Substitutions in a minibinder against a predicted metal-binding protein from Methanopyri

The surface covered by the binder comprised an exposed β-strand of the target, the loop following it and one face of the N-terminal helix. It was largely nonpolar, with acidic side chains along the strand and an arginine in the loop. Structures and outcomes alike were computed, and each stated effect on binding reflects a model's assessment of the interface, with no measurement behind it.

Target sequence, possibly a single domain of the protein: MSKKLLRRCAAQLKRVQDALGDDAVVSEVDLFVARCGCVGVVFMVRGVELRDISDEVLDGLEEAGKALGVRPDVVYARVVPGTQVVIDLAVRTLCDTCRREFSGEEPRPDLKVLRGATER

Starting binder, 85 residues: GEVAIIYVALLRHRETGELRRYDIEYTIDVDALPDDFDFDSHKRMFERDADDVEEYVRRLFPDYDIVELKLKMRFDVPPELAELQ

The predicted pose of the binder on its target:
Amino acid sequence: MSKKLLRRCAAQLKRVQDALGDDAVVSEVDLFVARCGCVGVVFMVRGVELRDISDEVLDGLEEAGKALGVRPDVVYARVVPGTQVVIDLAVRTLCDTCRREFSGEEPRPDLKVLRGATER
Amino acid sequence: GEVAIIYVALLRHRETGELRRYDIEYTIDVDALPDDFDFDSHKRMFERDADDVEEYVRRLFPDYDIVELKLKMRFDVPPELAELQ
């Protein structure tokens, strides 16, 4: 029996871990599908703060998402609501509705978006 | 290895606007997934079951609207890969 998907997730977790450095802890990978049609991958991270998530880390995250089959319409880091220290690193393919809504985004203190993530 | 299957429902009370999250989680063996499992497979799994999940959630929370529903698959990374520093 094949564990191909688990191995793919583990490889991309390592990529993200390597980009974050030794102080970060990355232990879980979520693949999701939303009813609206969005899909994505999320890496849960502890041991770093949002301001320490560099554009280089977000570039690595973008590549990790692509390797798992996610078109990177949006690449971001967000502090998980209700925590002070858990960060979601996420790559999403947006459905048409969410793409229209997201293109008007405003700055948020709990969110960092990669500047290079654009619609095509 | 194990994979958690998590339906995540975000609910809003029709009268008060109270937001509430309700998760339905169960675990499967990763080997139960096809070797070529991808997001289309994930989407088909969700489409097959989503109406039944919504009906179940509506019965549990009759005064709430379902604002968002998604299906997550959570992979715990094996210790040998997650070990570090």

In the starting complex, the binder's third strand paired through its backbone with the target's segment from S27 to R35. The binder's first helix lay alongside, placing F39, H42 and F46 against the target's nonpolar stretch around V33. All substitutions were in the binder, and each variant was built from and compared with the incumbent, the best design up to that point.

1. F37Y + A50I left the predicted binding essentially unchanged. Tyrosine at loop position 37 met the target's L5 as phenylalanine had, and isoleucine at position 50, in the first helix, touched the target's R35 as alanine had. The binder's D51 lost its salt bridge to that arginine, while its I66 gained a backbone hydrogen bond to it, so the rearrangements may have offset each other. The starting design remained the incumbent.

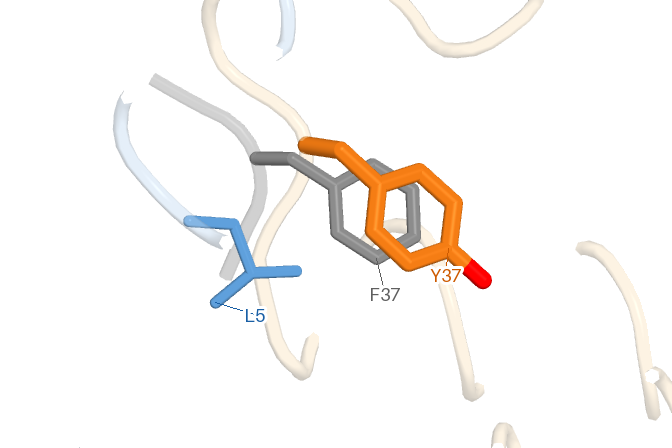
F37Y beside the target's L5, with the old side chain in gray, the new one in orange and target residues in blue. Throughout, dashed lines are the polar contacts of just the one model drawn; some don't hold up in repeat predictions, and the text doesn't count them.

2. With F46N + L71E, the design was expected to be a weaker binder, and it was set aside. F46 had covered the target's V33, A34 and R35, whereas the smaller, polar asparagine made no lasting contact. Position 71, in the third strand, kept its backbone hydrogen bonding to the target's V33. Loss of the aromatic cover was a plausible cause, but so was a charge replacing leucine on the pairing strand, and the two were not separated.

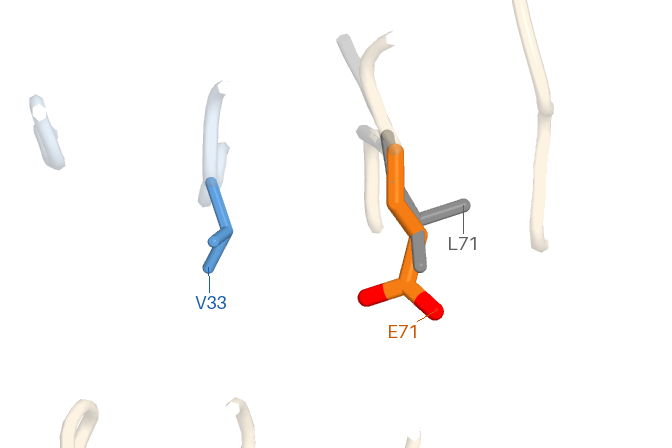
L71E and the target's V33.

3. E54I made the design neither more nor less likely to bind, by the model. Glutamate at this position in the first helix had formed a salt bridge with the target's R35. Isoleucine still rested against the arginine but could not pair with its charge. The bridge therefore appeared dispensable, perhaps because the binder's D51 still offered one. The incumbent stayed.

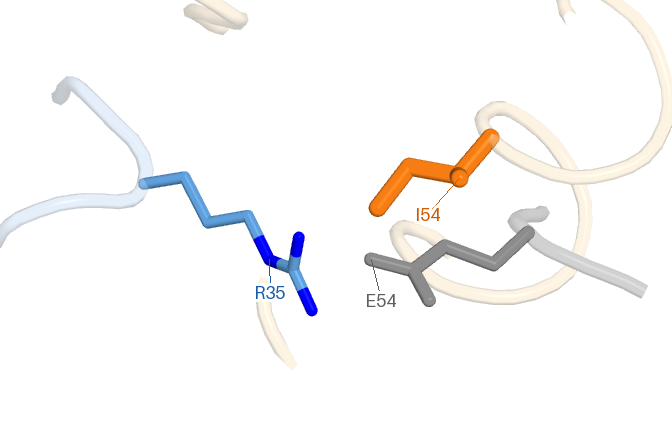
E54I next to the target's R35.

4. For D31T, the expected binding strength was about that of the incumbent, which was retained. Aspartate and threonine at this loop position both touched the target's M1, and the neighboring binder residue V30 lost contact with the target's L6. Neither that contact nor the negative charge seemed to matter much at this edge of the interface.

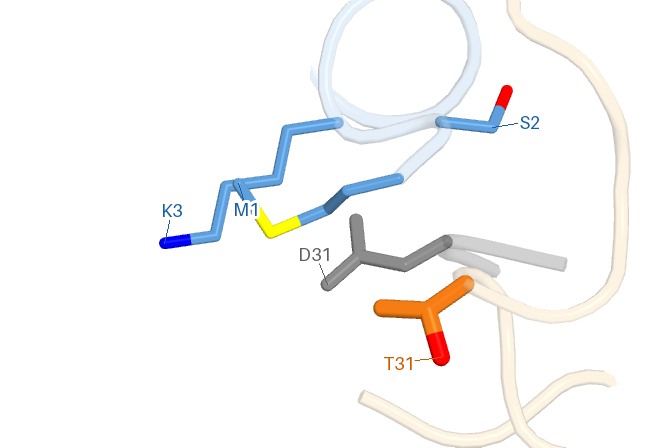
D31T with the target's M1, S2 and K3.

5. D31P + L84N was less likely to bind, by the model, and was dropped. Proline only grazed the target's M1, and position 84, in the binder's second helix, had no persistent target contact as either leucine or asparagine. The binder's V30 again left the target's L6, but that had carried no evident cost in variant 4. Proline restricts the backbone and lacks an amide hydrogen, so it may have strained the loop, although this pair alone could not assign the effect.

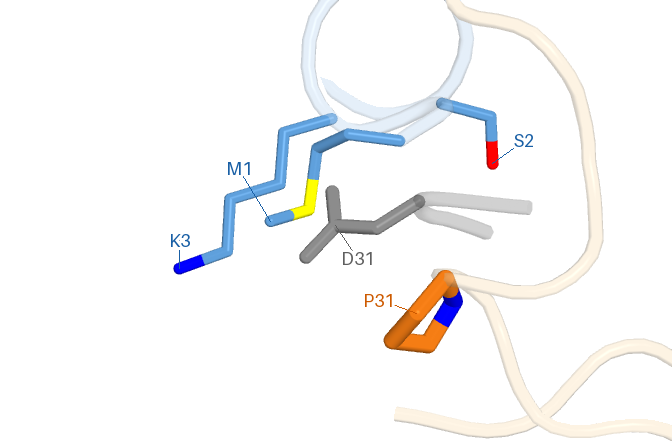
D31P with the target's M1, S2 and K3.

6. V77A gave a design expected to be a stronger binder, and it became the incumbent. In the loop just past the third strand, alanine retained what valine had offered: contact with the target's L13 and S27, and backbone hydrogen bonding to S27. The contacts thus did not explain the gain. Possibly the smaller, unbranched side chain fitted more easily where the target's helix met its strand.

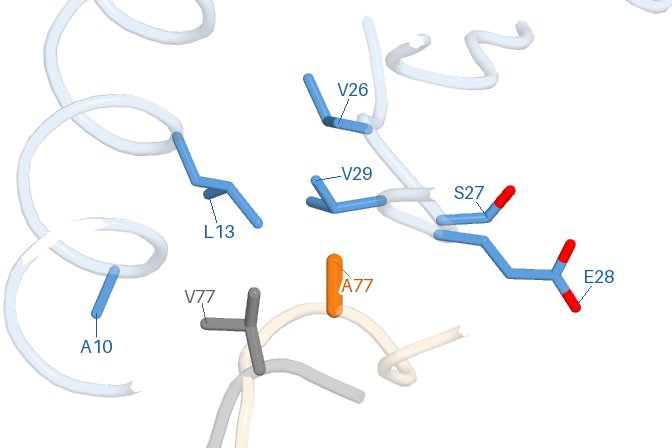
V77A among the target's A10, L13, V26, S27, E28 and V29.

7. The model judged E68D about as likely to bind as the incumbent, and it was not adopted. Glutamate at this position in the third strand had only brushed the target's A34, and the shorter aspartate made no consistent contact. With the charge conserved and so little contact at stake, the lack of effect was unsurprising.

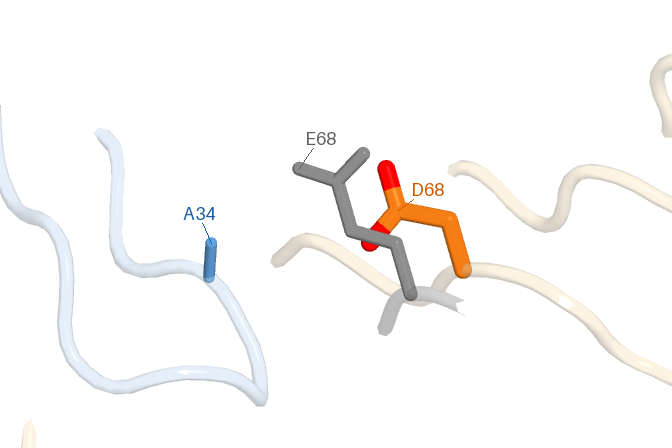
E68D near the target's A34.

8. K72M + L84Y produced no clear shift in expected binding. On the third strand, K72 had formed a salt bridge with the target's D30, and methionine instead lay against D30 and F32. Tyrosine at position 84, like leucine, did not engage the target. Elsewhere, the binder's K70 reached the target's F32 and its E68 paired with the target's R92, while its H42 lost a hydrogen bond. These exchanges may have roughly balanced, and the incumbent was kept.

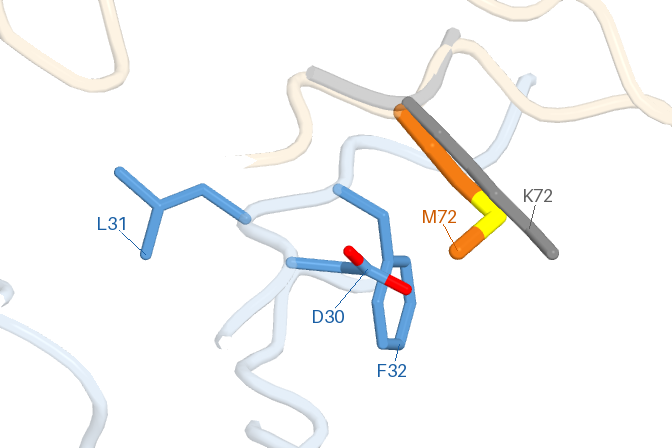
K72M opposite the target's D30, L31 and F32.

9. H42F was expected to bind about as strongly as the incumbent and was not taken up. In the first helix, histidine had touched the target's L31 and V33 and hydrogen-bonded to the L31 backbone. Phenylalanine gave up that bond but extended the contact to the target's F32. The added nonpolar contact apparently made up for the lost polar one and no more.

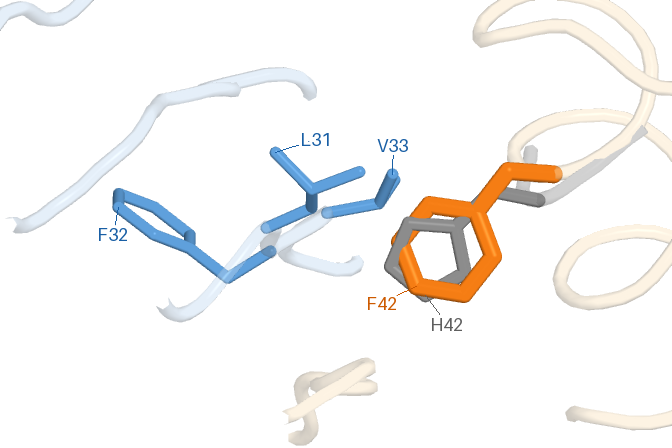
H42F against the target's L31, F32 and V33.

10. H42F + K70I was more likely to bind, by the model, and both substitutions were carried forward with V77A. F42 made the same contacts as in variant 9. On the third strand, lysine had touched only the target's A34, whereas isoleucine spanned F32 and A34. The binder's E68 also gained hydrogen bonds to the backbone of the target's R35 and C36. Since H42F alone had been neutral, the gain pointed to K70I, by itself or in concert with F42. Isoleucine favors strands and is wholly nonpolar, which plausibly suited this patch better than a flexible, charged lysine.

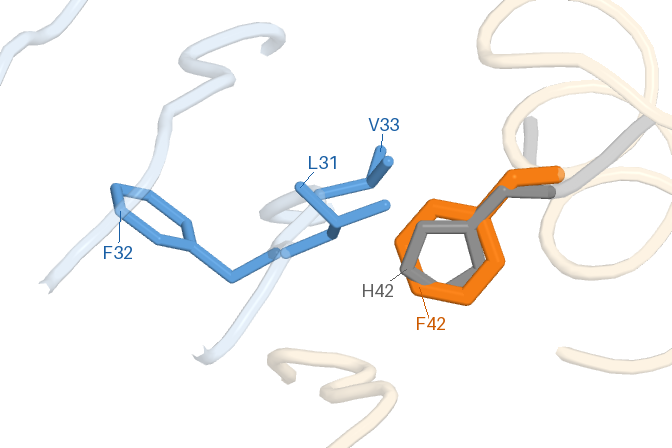
H42F, in the variant also carrying K70I, with the target's L31, F32 and V33.

11. On its own, L84N had no appreciable effect on predicted binding, and the incumbent stood. Neither side chain held a contact with the target from this position in the second helix. The result suggested that proline had been responsible for the decline in variant 5, although the incumbent had changed in the meantime.

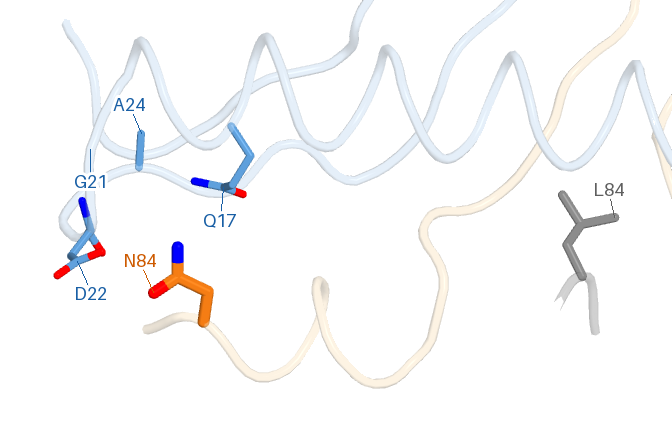
L84N, with the old binder laid onto the new pose, and the target's Q17, G21, D22 and A24.

12. F75L was expected to be neither a stronger nor a weaker binder, and phenylalanine was retained. From the third strand, F75 had reached the target's L5, L6 and C9 in the helix and V29 and L31 in the strand. Leucine lost these side-chain contacts and kept only the backbone hydrogen bonding to V29. The contacts did not explain why so broad a loss was tolerated, though the strand pairing may have mattered more here than the ring.

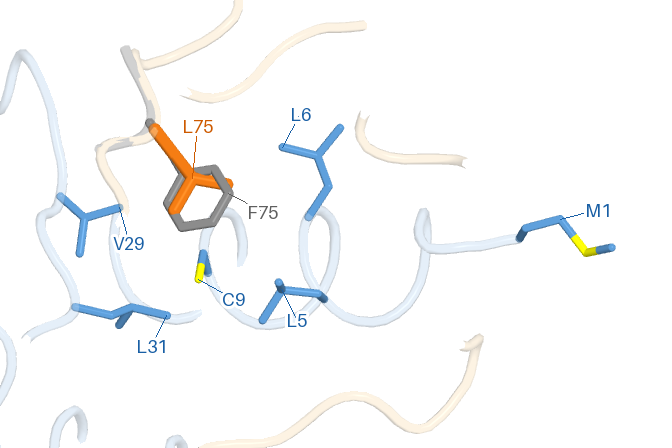
F75L amid the target's M1, L5, L6, C9, V29 and L31.

13. F75L + L84Y left the modelled likelihood of binding about where it was. Leucine again kept the backbone pairing with the target's V29 and this time touched L6, while tyrosine at position 84 made glancing contact with the target's K14. The result agreed with the earlier tolerance at both positions, and neither substitution was kept.

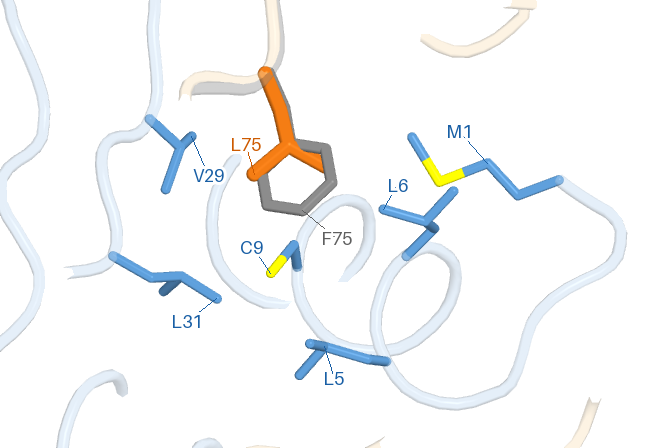
F75L, in the variant also carrying L84Y, with the target's M1, L5, L6, C9, V29 and L31.

14. D76Y was expected to be a stronger binder and became the new incumbent. Aspartate at the end of the third strand had placed a negative charge near the target's E28. Tyrosine removed that charge and made only faint contact with the target's L13, S27 and E28. Relief of repulsion was therefore a likelier explanation than new packing, although no other residue was tested there.

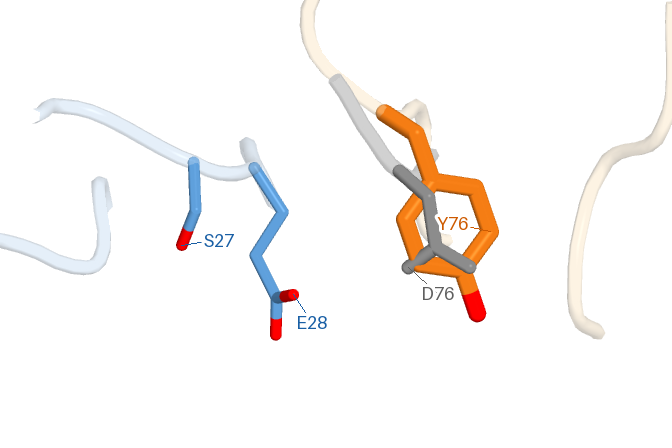
D76Y beside the target's S27 and E28.

15. L69R made binding less likely, by the model, and was rejected. This third-strand position kept its backbone hydrogen bonding to the target's R35, but the new arginine set a positive charge against that residue. The binder's E68 also lost its hydrogen bonds to the backbone of the target's R35 and C36. Repulsion between the arginines probably disturbed this end of the paired strands.

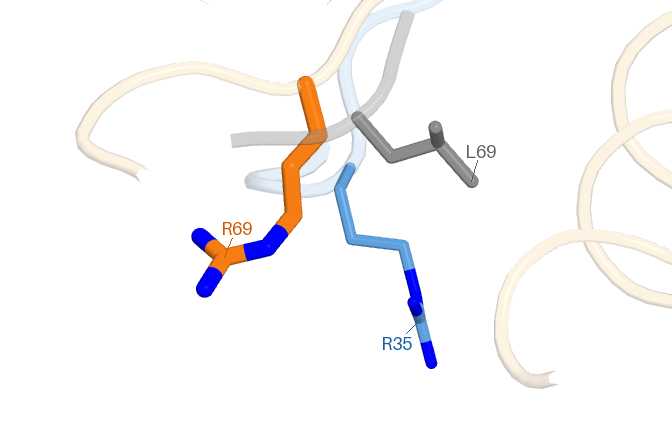
L69R next to the target's R35.

16. For F42M + R74V, the prediction was a weaker binder, so the incumbent was unchanged. Methionine preserved the contacts of F42 with the target's L31, F32 and V33. Valine at position 74, on the third strand, still touched the target's E28 and D30 but could not form the salt bridges that arginine had made with them. The lost charge pairing was the more evident cause, but neither substitution was tested alone, and removal of the ring at position 42 may have contributed.

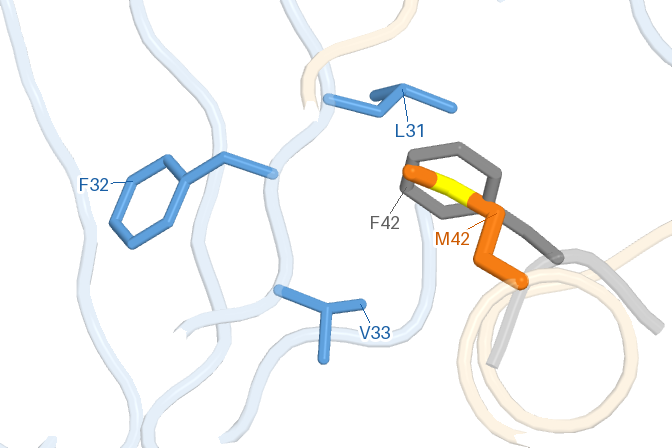
F42M, in the variant also carrying R74V, against the target's L31, F32 and V33.

The best design overall was variant 14, which carried H42F + K70I + D76Y + V77A. Its interface was predicted with confidence, and it was expected to be a far stronger binder than the starting design.

Final binder: GEVAIIYVALLRHRETGELRRYDIEYTIDVDALPDDFDFDSFKRMFERDADDVEEYVRRLFPDYDIVELILKMRFYAPPELAELQ

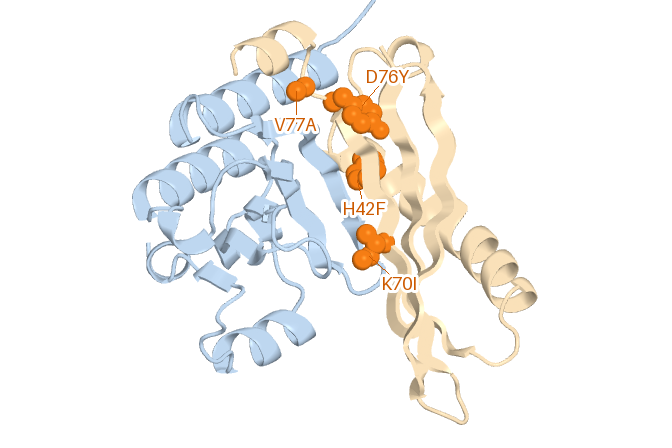
The final complex, with the target in pale blue, the binder in pale orange and the side chains that differ from the start as orange spheres.

Taken together, the predictions favored a binder built around backbone pairing, from its positions 69, 71, 73, 75 and 77 to the target's R35, V33, L31, V29 and S27. Nonpolar side chains covered the middle of the site, with the binder's F39, F42 and F46 over the target's L31 to A34 and its I70 across F32 and A34. Histidine also served at position 42 before I70 was introduced. Small alanine was preferred to valine at position 77, and either phenylalanine or leucine was acceptable at 75.

Near the target's acidic E28 and D30, the predictions favored uncharged tyrosine over aspartate at binder position 76 and, less certainly, keeping arginine at 74. The target's R35 was flanked by the binder's acidic D51, E54 and E68, although the salt bridge from D51 or E54 could be lost without evident cost. Position 84 was permissive. The clearest thing to avoid was like charge facing the target, as with arginine at 69 or aspartate at 76. Proline at 31 was probably unfavorable as well, and the model disfavored replacing the nonpolar F46 and L71 together with asparagine and glutamate.